The target is a phage head-tail joining protein from Ligilactobacillus.

Target sequence: MRISAIDVGNIVKTLDEFDNTNTFIMREIPQTILESKKLPFAQITFLGNSPFDYASNFKRGELSESQIDIYVKDNKTGEKLTNSVEKALKNSDFEVYFTDFSTNYEYDFQVLRFRVRRYQIIK

Starting antibody Fv, with heavy chain (HC) and light chain (LC) each numbered sequentially: VH: QVQLVQSGAEVKKPGASVKVSCKASGYTFEEELINWVRQAPGQGLEWMGDILIDDGETQYDKKFQGRVTMTRDTSISTAYMELSRLRSDDTAVYYCARYLINEPFSEDGVVWGQGTTVTVSS VL: DIQMTQSPSFLSASVGDRVTITCRASQGVLKGLAWYQQKPEKAPKRLIYAASKLVSGVPSRFSGSGSGTEFTLTISSLQPEDFATYYCQQNLLSPFTFGQGTKLEIK

A model of the two together, with the target as the first chain:
């Protein structure tokens, strides 16, 4: 459910480094943000739902999946934010199941990527 | 003057249904989440459910599941909450509250309607 | 769902007093907490967001603190217009649940 991506975005916005001006929930990063090179900033993308209940012949729930992309200047900031994000998510029902740290050579940003999921009962 | 304008007071008998409207005034619907919250006389605020305006996705508190339906009409910037099989303990003021998805932590990111009184009596 | 519990439910105080209201969450909500003031027959008014950030135009005598499961709203010097009911709300994870309220009355 897309509401899970809103919840993920709210978690990110509780971190000191993020607020409404640099966190983009289910929308494109503005070109002005990319060109300003003002770091950090974050984007939350809803990835969809995956079936989850294997215990019986009928489906009981879904895993709602979202991606967090965080743009930072360097590896030290990236490591600090990785710890902050993982700690924040551990206090919620979201599980981090994928983490990546790479370089965006077009803008010379370091990019932290998290994929997170939460179990939801099908209505 | 950005505000949410709710429909007027209603008096209902047990077993009836009520449908409360919540219309944007001074703006049109954006990327937003509309929450419905009620308050019984002398009691606190009780979350009932929410609706994502973009696609109409809803979630309801378990207490109201099966009795509540939340909808919206984006062409007239209006959200609706319908509660069926009314009981006397459904007597309350019903509020809508708008949360901007990308600005929930700003002064203008949350706006409340004025409230709609629903009285359920025999 | 995350349960929010306020303490006290009822508070009597005089103008000029320092007042503290507490809010406890049944599980951690980080800094995803808001404080509301509600006067009779009015919609709630948000005072504080992100546990400690003051909404623009709210008097500086109001402050919020805490993180995780324990939060406080403080009024440093109570004014006549501050007599109202106060609610905390967690807004980290939907459903955005409320505390039961604290009614603040003039002594």
């Amino acid at each position: 459910m897309r509401i899970s991506a809103i919840d993920v975005g709210n978690i990110v916005k509780t971190l000191d480094e993020f607020d409404n001006t640099n966190t983009f929930i289910m929308r494109e990063i503005p070109q002005t943000i990319l060109e300003s090179k003002k770091l950090p900033f974050a984007q939350i993308t809803f990835l969809g739902n995956s079936p989850f209940d294997y215990a019986s012949n009928f489906k009981r729930g879904e895993l709602s999946e979202s991606q967090i992309d965080i743009y930072v200047k360097d590896n030290k900031t990236g490591e600090k934010l990785t710890n902050s994000v993982e700690k924040a998510l551990k206090n919620s029902d979201f599980e981090v199941y994928f983490t990546d740290f790479s370089t965006n050579y077009e803008y010379d940003f370091q990019v932290l990527r998290f994929r997170v999921r939460r179990y939801q009962i099908i209505k | 003057q950005v505000q949410l304008v709710q429909s007027g007071a209603e008096v209902k008998k047990p077993g009836a249904s009520v449908k409360v409207s919540c219309k944007a005034s001074g703006y049109t619907f954006e990327e937003e989440l509309i929450n419905w919250v009620r308050q019984a006389p002398g009691q606190g605020l009780e979350w009932m459910g929410d609706i994502l305006i973009d696609d109409g996705e809803t979630q309801y508190d378990k207490k109201f599941q099966g009795r509540v339906t939340m909808t919206r009409d984006t062409s007239i910037s209006t959200a609706y909450m319908e509660l069926s099989r009314l009981r006397s303990d459904d007597t309350a003021v019903y509020y809508c509250a708008r949360y901007l998805i990308n600005e929930p932590f700003s002064e203008d990111g949350v706006v409340w309607g004025q409230g709609t009184t629903v009285t359920v009596s025999s | 769902d995350i349960q929010m519990t306020q303490s006290p439910s009822f508070l009597s105080a005089s103008v000029g007093d320092r007042v503290t209201i507490t809010c406890r969450a049944s599980q951690g909500v980080l800094k995803g907490l808001a404080w509301y003031q509600q006067k009779p027959e009015k919609a709630p008014k948000r005072l504080i967001y992100a546990a400690s950030k003051l909404v623009s135009g709210v008097p500086s005598r109001f402050s919020g603190s805490g993180s995780g499961t324990e939060f406080t709203l403080t009024i440093s010097s109570l004014q006549p217009e501050d007599f109202a009911t106060y609610y905390c709300q967690q807004n980290l994870l939907s459903p955005f649940t409320f505390g039961q309220g604290t009614k603040l009355e003039i002594k």

All structures and binding outcomes described here are computed predictions, not measurements.

## Round 1: HC Q59Y

HC Gln59, in CDR-H2, rests against target Ile3. The Q59Y variant is predicted to bind far worse than the starting design, which remains the parent. It cannot be placed reliably on the target, so crowding by the larger ring is only a possible explanation.

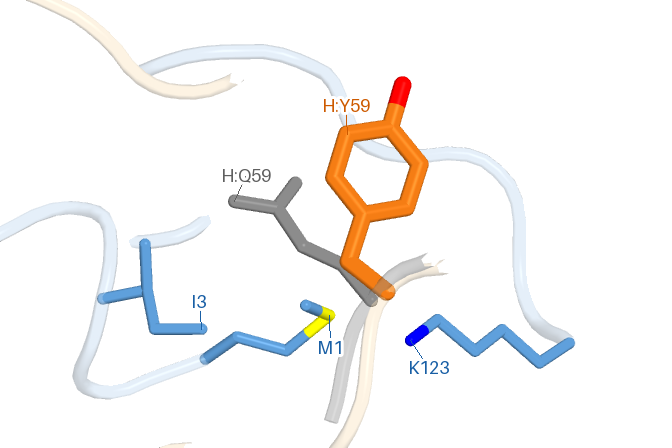
HC Q59Y overlaid on the parent pose, with the old side chain gray, the new one orange, and target Met1, Ile3 and Lys123 blue. Only one of the repeated predictions is pictured each time, with dashes for its possible hydrogen bonds; a bond that most other predictions lack is treated as absent in the text.

## Round 2: HC P104I

HC Pro104, in CDR-H3, grazes target Asn10, Lys13 and Asn20. P104I is predicted to be highly beneficial for binding, and the variant becomes the parent. Ile104 only brushes target Asn10 and Asn20, so direct contacts do not explain the gain. Removing proline's backbone constraint may let the loop settle more favorably.

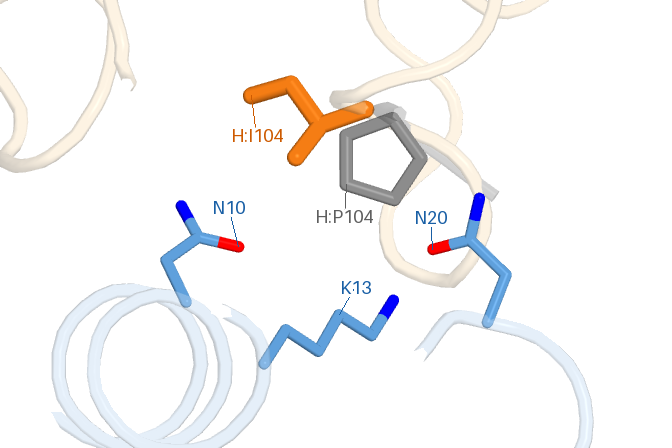
HC P104I beside target Asn10, Lys13 and Asn20.

## Round 3: HC E57I + LC S94Y

HC Glu57, in CDR-H2, lies against target Met1 and Arg2 and hydrogen-bonds to the backbone of Arg2 and Ile3. LC Ser94, in CDR-L3, makes a backbone hydrogen bond to target Asp7. Following these substitutions, predicted binding is sharply reduced, and the parent is kept. No dependable complex emerges. Isoleucine cannot reproduce glutamate's side-chain hydrogen bonds and tyrosine may be too bulky, but their effects cannot be separated.

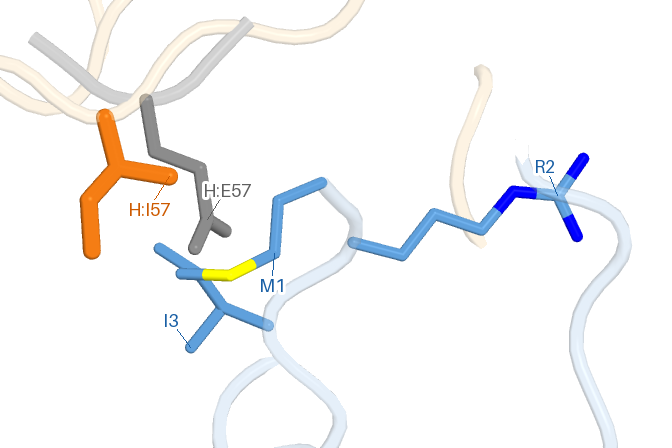
HC E57I beside target Met1, Arg2 and Ile3.

## Round 4: HC I101T + LC L92Q

HC Ile101, in CDR-H3, contacts target Ile6 and Ile25. LC Leu92, in CDR-L3, sits against target Asn10 and Ile11, with a backbone hydrogen bond to Asn10. The double variant is expected to bind far worse and is dropped. Its placement is uncertain. Both substitutions put polar groups beside target isoleucines, so either could weaken hydrophobic packing.

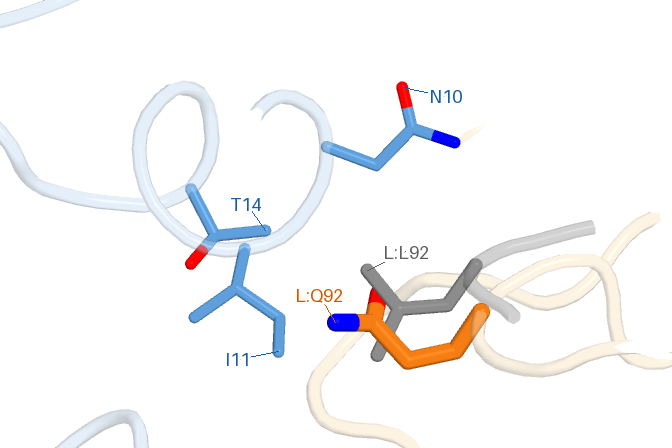
LC L92Q overlaid on the parent pose near target Asn10, Ile11 and Thr14.

## Round 5: HC N102D + LC S52D

HC Asn102, in CDR-H3, touches target Ile25 and Arg27, hydrogen-bonds to the Ile25 backbone, and bonds through its own backbone to target Lys13. LC Ser52, in CDR-L2, has no persistent target contact. Relative to the parent, the pair is predicted to be strongly detrimental and is not retained. The binding geometry is unresolved. Aspartate lacks asparagine's side-chain hydrogen-bond donor, a plausible cause, although S52D may contribute.

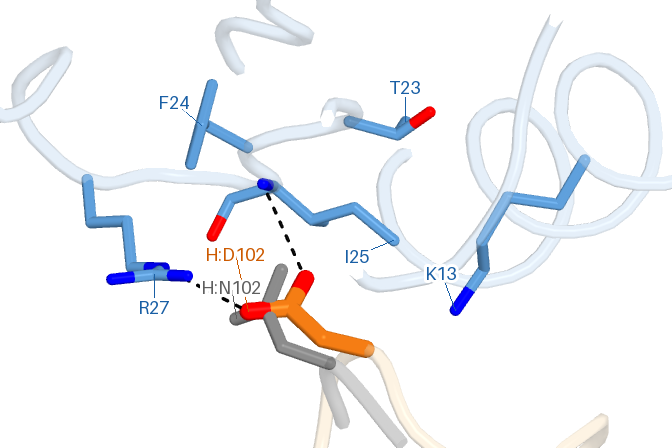
HC N102D beside target Lys13, Thr23, Phe24, Ile25 and Arg27.

## Round 6: LC L93H

LC Leu93, in CDR-L3, leans on target Asp7 and Ile11. Following L93H, modelled binding is greatly reduced, and the parent stands. The new contacts cannot be assigned with confidence. A flat, polar imidazole probably suits target Ile11 less well than an aliphatic side chain.

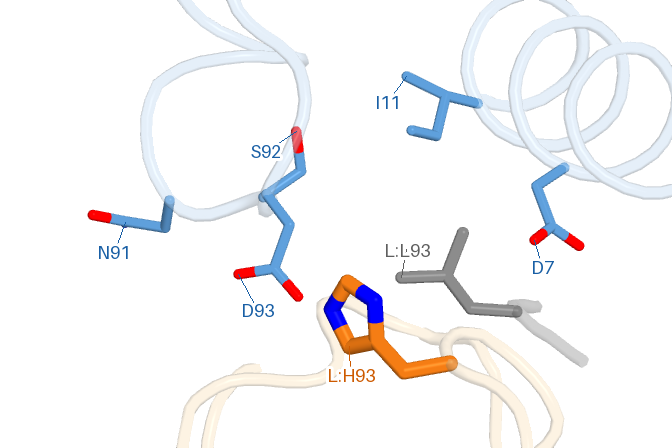
LC L93H overlaid on the parent pose near target Asp7, Ile11 and Asn91.

## Round 7: HC N102F

This substitution alone replaces HC Asn102, which hydrogen-bonds with target Lys13 and Ile25 and touches Arg27. The N102F variant is computed to bind far worse and is discarded. It adopts no reliable pose. Phenylalanine, like aspartate, cannot donate a side-chain hydrogen bond, suggesting that a compact amide suits this stretch of target backbone.

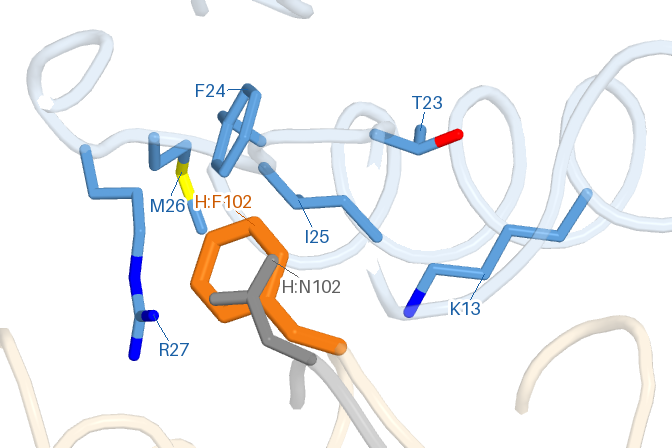
HC N102F overlaid on the parent pose near target Lys13 and Thr23 through Arg27.

## Round 8: HC F29D + I101V

HC Phe29, in CDR-H1, makes no consistent target contact, while HC Ile101 meets target Ile6 and Ile25. Together the substitutions are predicted to benefit binding, and both pass into the parent.

Val101 keeps both hydrophobic partners, and Asp29 has no stable one. Target Arg2 gains a salt bridge with HC Glu31 and packing from HC Asp55. HC Leu52 reaches target Ile6, while HC Gln59 leaves target Ile3. The binder may have reseated slightly, but neither substitution can be credited alone.

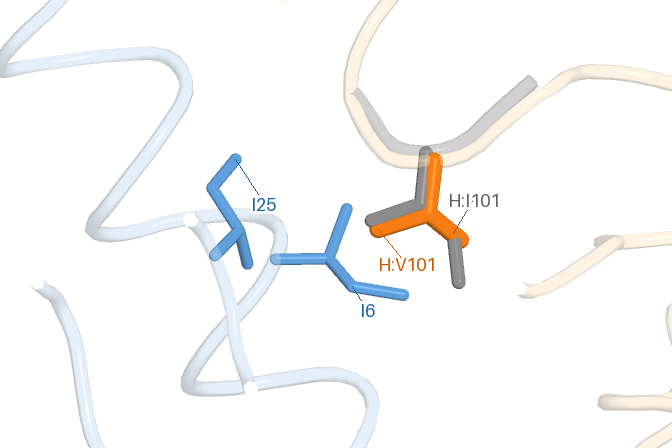
HC I101V beside target Ile6 and Ile25.

## Round 9: LC L92S

LC Leu92 provides packing against target Asn10 and Ile11 as well as a backbone hydrogen bond to Asn10. Following L92S, predicted binding is reduced, so leucine stays. Ser92 preserves the hydrogen bond but gives up the packing, and HC Phe105 loses contact with target Thr14. Leucine's nonpolar bulk therefore appears useful, which is also consistent with round 4.

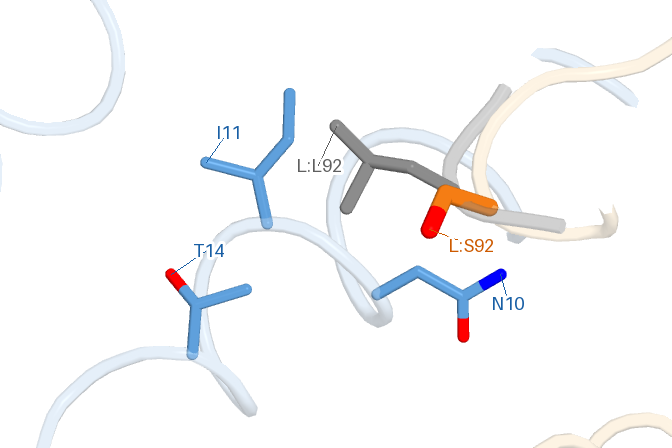
LC L92S beside target Asn10, Ile11 and Thr14.

## Round 10: HC E30D + E31I

In CDR-H1, HC Glu30 skims target Arg27, and HC Glu31 forms a salt bridge with target Arg2. The E30D + E31I variant is predicted to bind better and becomes the parent.

Asp30 remains in marginal contact with target Arg27. Ile31 exchanges the salt bridge for packing against target Met26, and HC Asp29 now forms a salt bridge with Arg27. The exchange may be affordable because HC Asp54 and Asp55 pair with target Arg2 in this variant. The two substitutions' separate contributions are unknown.

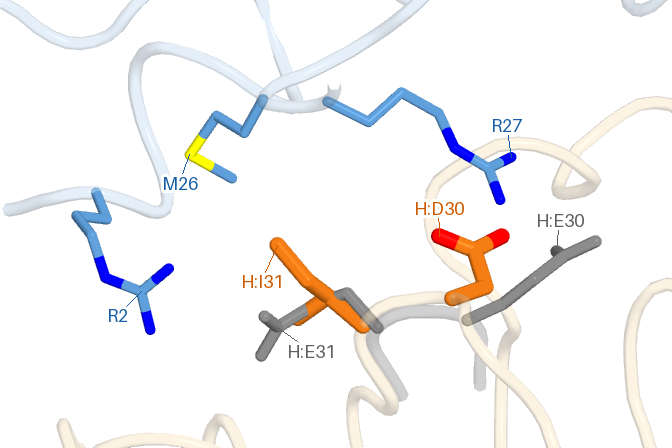
HC E30D + E31I beside target Arg2, Met26 and Arg27.

## Round 11: HC V101W

HC Val101 nestles against target Ile6 and Ile25. Relative to the parent, V101W is expected to be highly detrimental to binding and is set aside. No trustworthy pose is obtained. Since both isoleucine and valine fit here, the indole is probably too large despite being hydrophobic.

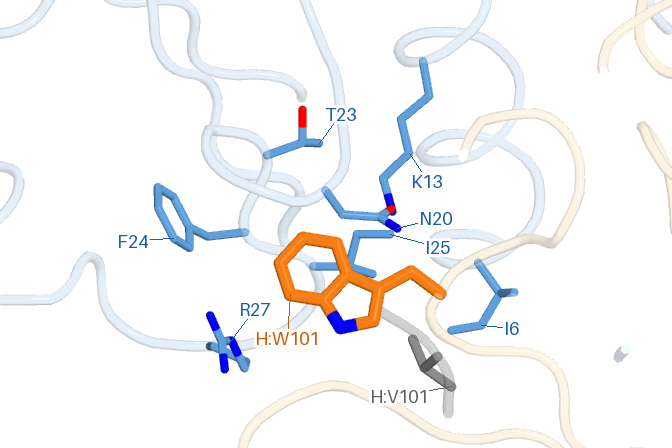
HC V101W among target residues including Ile6, Lys13, Phe24 and Ile25.

## Round 12: HC L52E + LC K31Q

HC Leu52, in CDR-H2, lies along target Arg2, and LC Lys31, in CDR-L1, touches target Thr14. Following the two substitutions, computed binding falls steeply, and the parent is unchanged. The variant's orientation is uncertain. Although glutamate could in principle pair with arginine, it may be repelled in a loop already carrying HC Asp54, Asp55 and Glu57. Loss of the LC lysine could also be responsible.

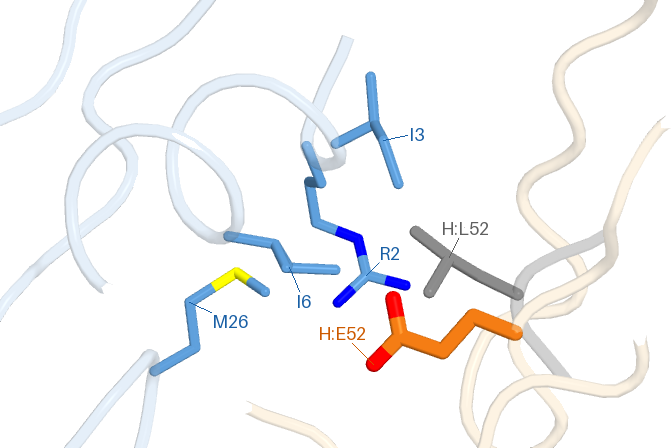
HC L52E overlaid on the parent pose near target Arg2, Ile3, Ile6 and Met26.

## Round 13: HC D54S + E103T

HC Asp54, in CDR-H2, forms a salt bridge with target Arg2. HC Glu103, in CDR-H3, both rests on and hydrogen-bonds to target Asn20. The D54S + E103T variant is predicted to bind far worse and is dropped.

Ser54 has no lasting contact, and Thr103 only grazes target Lys13 and Asn20. The bridge from HC Asp29 to target Arg27 also disappears. HC Gln59 replaces LC Ser94 against target Ile3, and HC Val101 gains a backbone hydrogen bond to target Lys13. These additions apparently fail to offset the polar interactions lost across three loops.

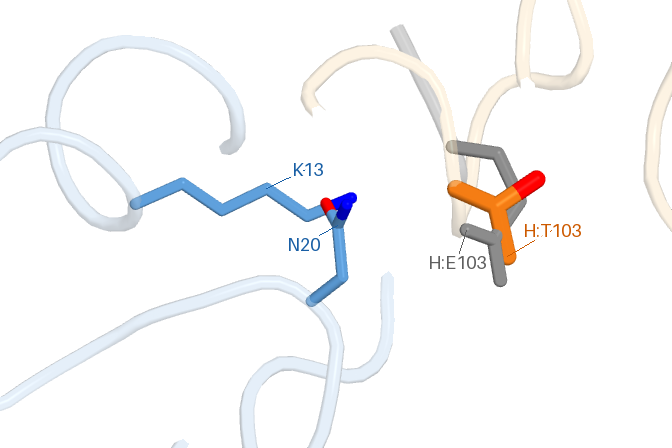
HC E103T beside target Lys13 and Asn20.

## Round 14: HC D30N + V101Y

HC Asp30 lightly touches target Arg27, while HC Val101 contacts target Ile6 and Ile25. The pair is predicted to be strongly detrimental relative to the parent, which is retained.

Asn30 has no regular partner. Tyr101 keeps target Ile6, hydrogen-bonds to Asp7 and makes a backbone hydrogen bond to Asn10, but loses Ile25. HC Ile31 shifts from target Met26 to Ile6, HC Asp29 loses its salt bridge, and HC Glu57 loses its bond to the target Ile3 backbone. As with tryptophan, the large ring may not fit without disturbing the interface, although D30N could share responsibility.

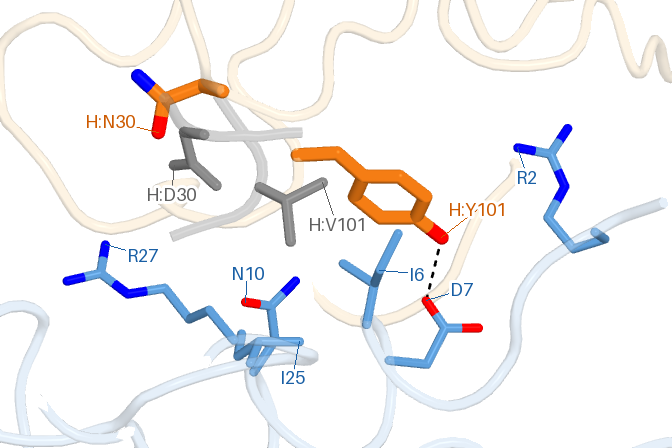
HC D30N + V101Y with target Arg2, Ile6, Asp7, Asn10, Ile25 and Arg27.

## Final design and target preferences

The best design is the round 10 variant, carrying HC F29D + E30D + E31I + I101V + P104I and an unchanged LC. It is predicted to bind far better than the starting design, with a confidently modelled interface.

Final sequence: VH: QVQLVQSGAEVKKPGASVKVSCKASGYTDDIELINWVRQAPGQGLEWMGDILIDDGETQYDKKFQGRVTMTRDTSISTAYMELSRLRSDDTAVYYCARYLVNEIFSEDGVVWGQGTTVTVSS VL: DIQMTQSPSFLSASVGDRVTITCRASQGVLKGLAWYQQKPEKAPKRLIYAASKLVSGVPSRFSGSGSGTEFTLTISSLQPEDFATYYCQQNLLSPFTFGQGTKLEIK

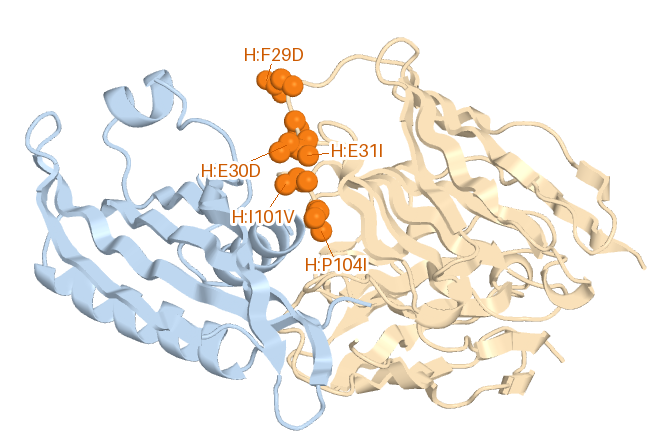
The final complex, with the target pale blue, the binder pale orange, and side chains that differ from the start as orange spheres.

The predictions favor aliphatic side chains against the target's nonpolar residues: HC Val101 on Ile6 and Ile25, HC Ile31 on Met26, and LC Leu92 and Leu93 on Ile11. Isoleucine is strongly preferred to proline at HC 104, despite making little contact.

Around this packing, they favor acidic partners for the target's arginines, with HC Asp54 and Asp55 at Arg2 and HC Asp29 at Arg27. They also favor keeping the hydrogen bonds from HC Glu57 and Asn102 to the target backbone, and from HC Glu103 to target Asn20. Support for the acidic residues, HC Val101 and HC Ile31 rests largely on modelled contacts and paired substitutions.

The predictions disfavor aromatic rings at HC 59, 101 and 102, and polar replacements for LC Leu92 and Leu93. Less certainly, they also disfavor added negative charge at HC 52 or 102, even though each lies beside a target arginine.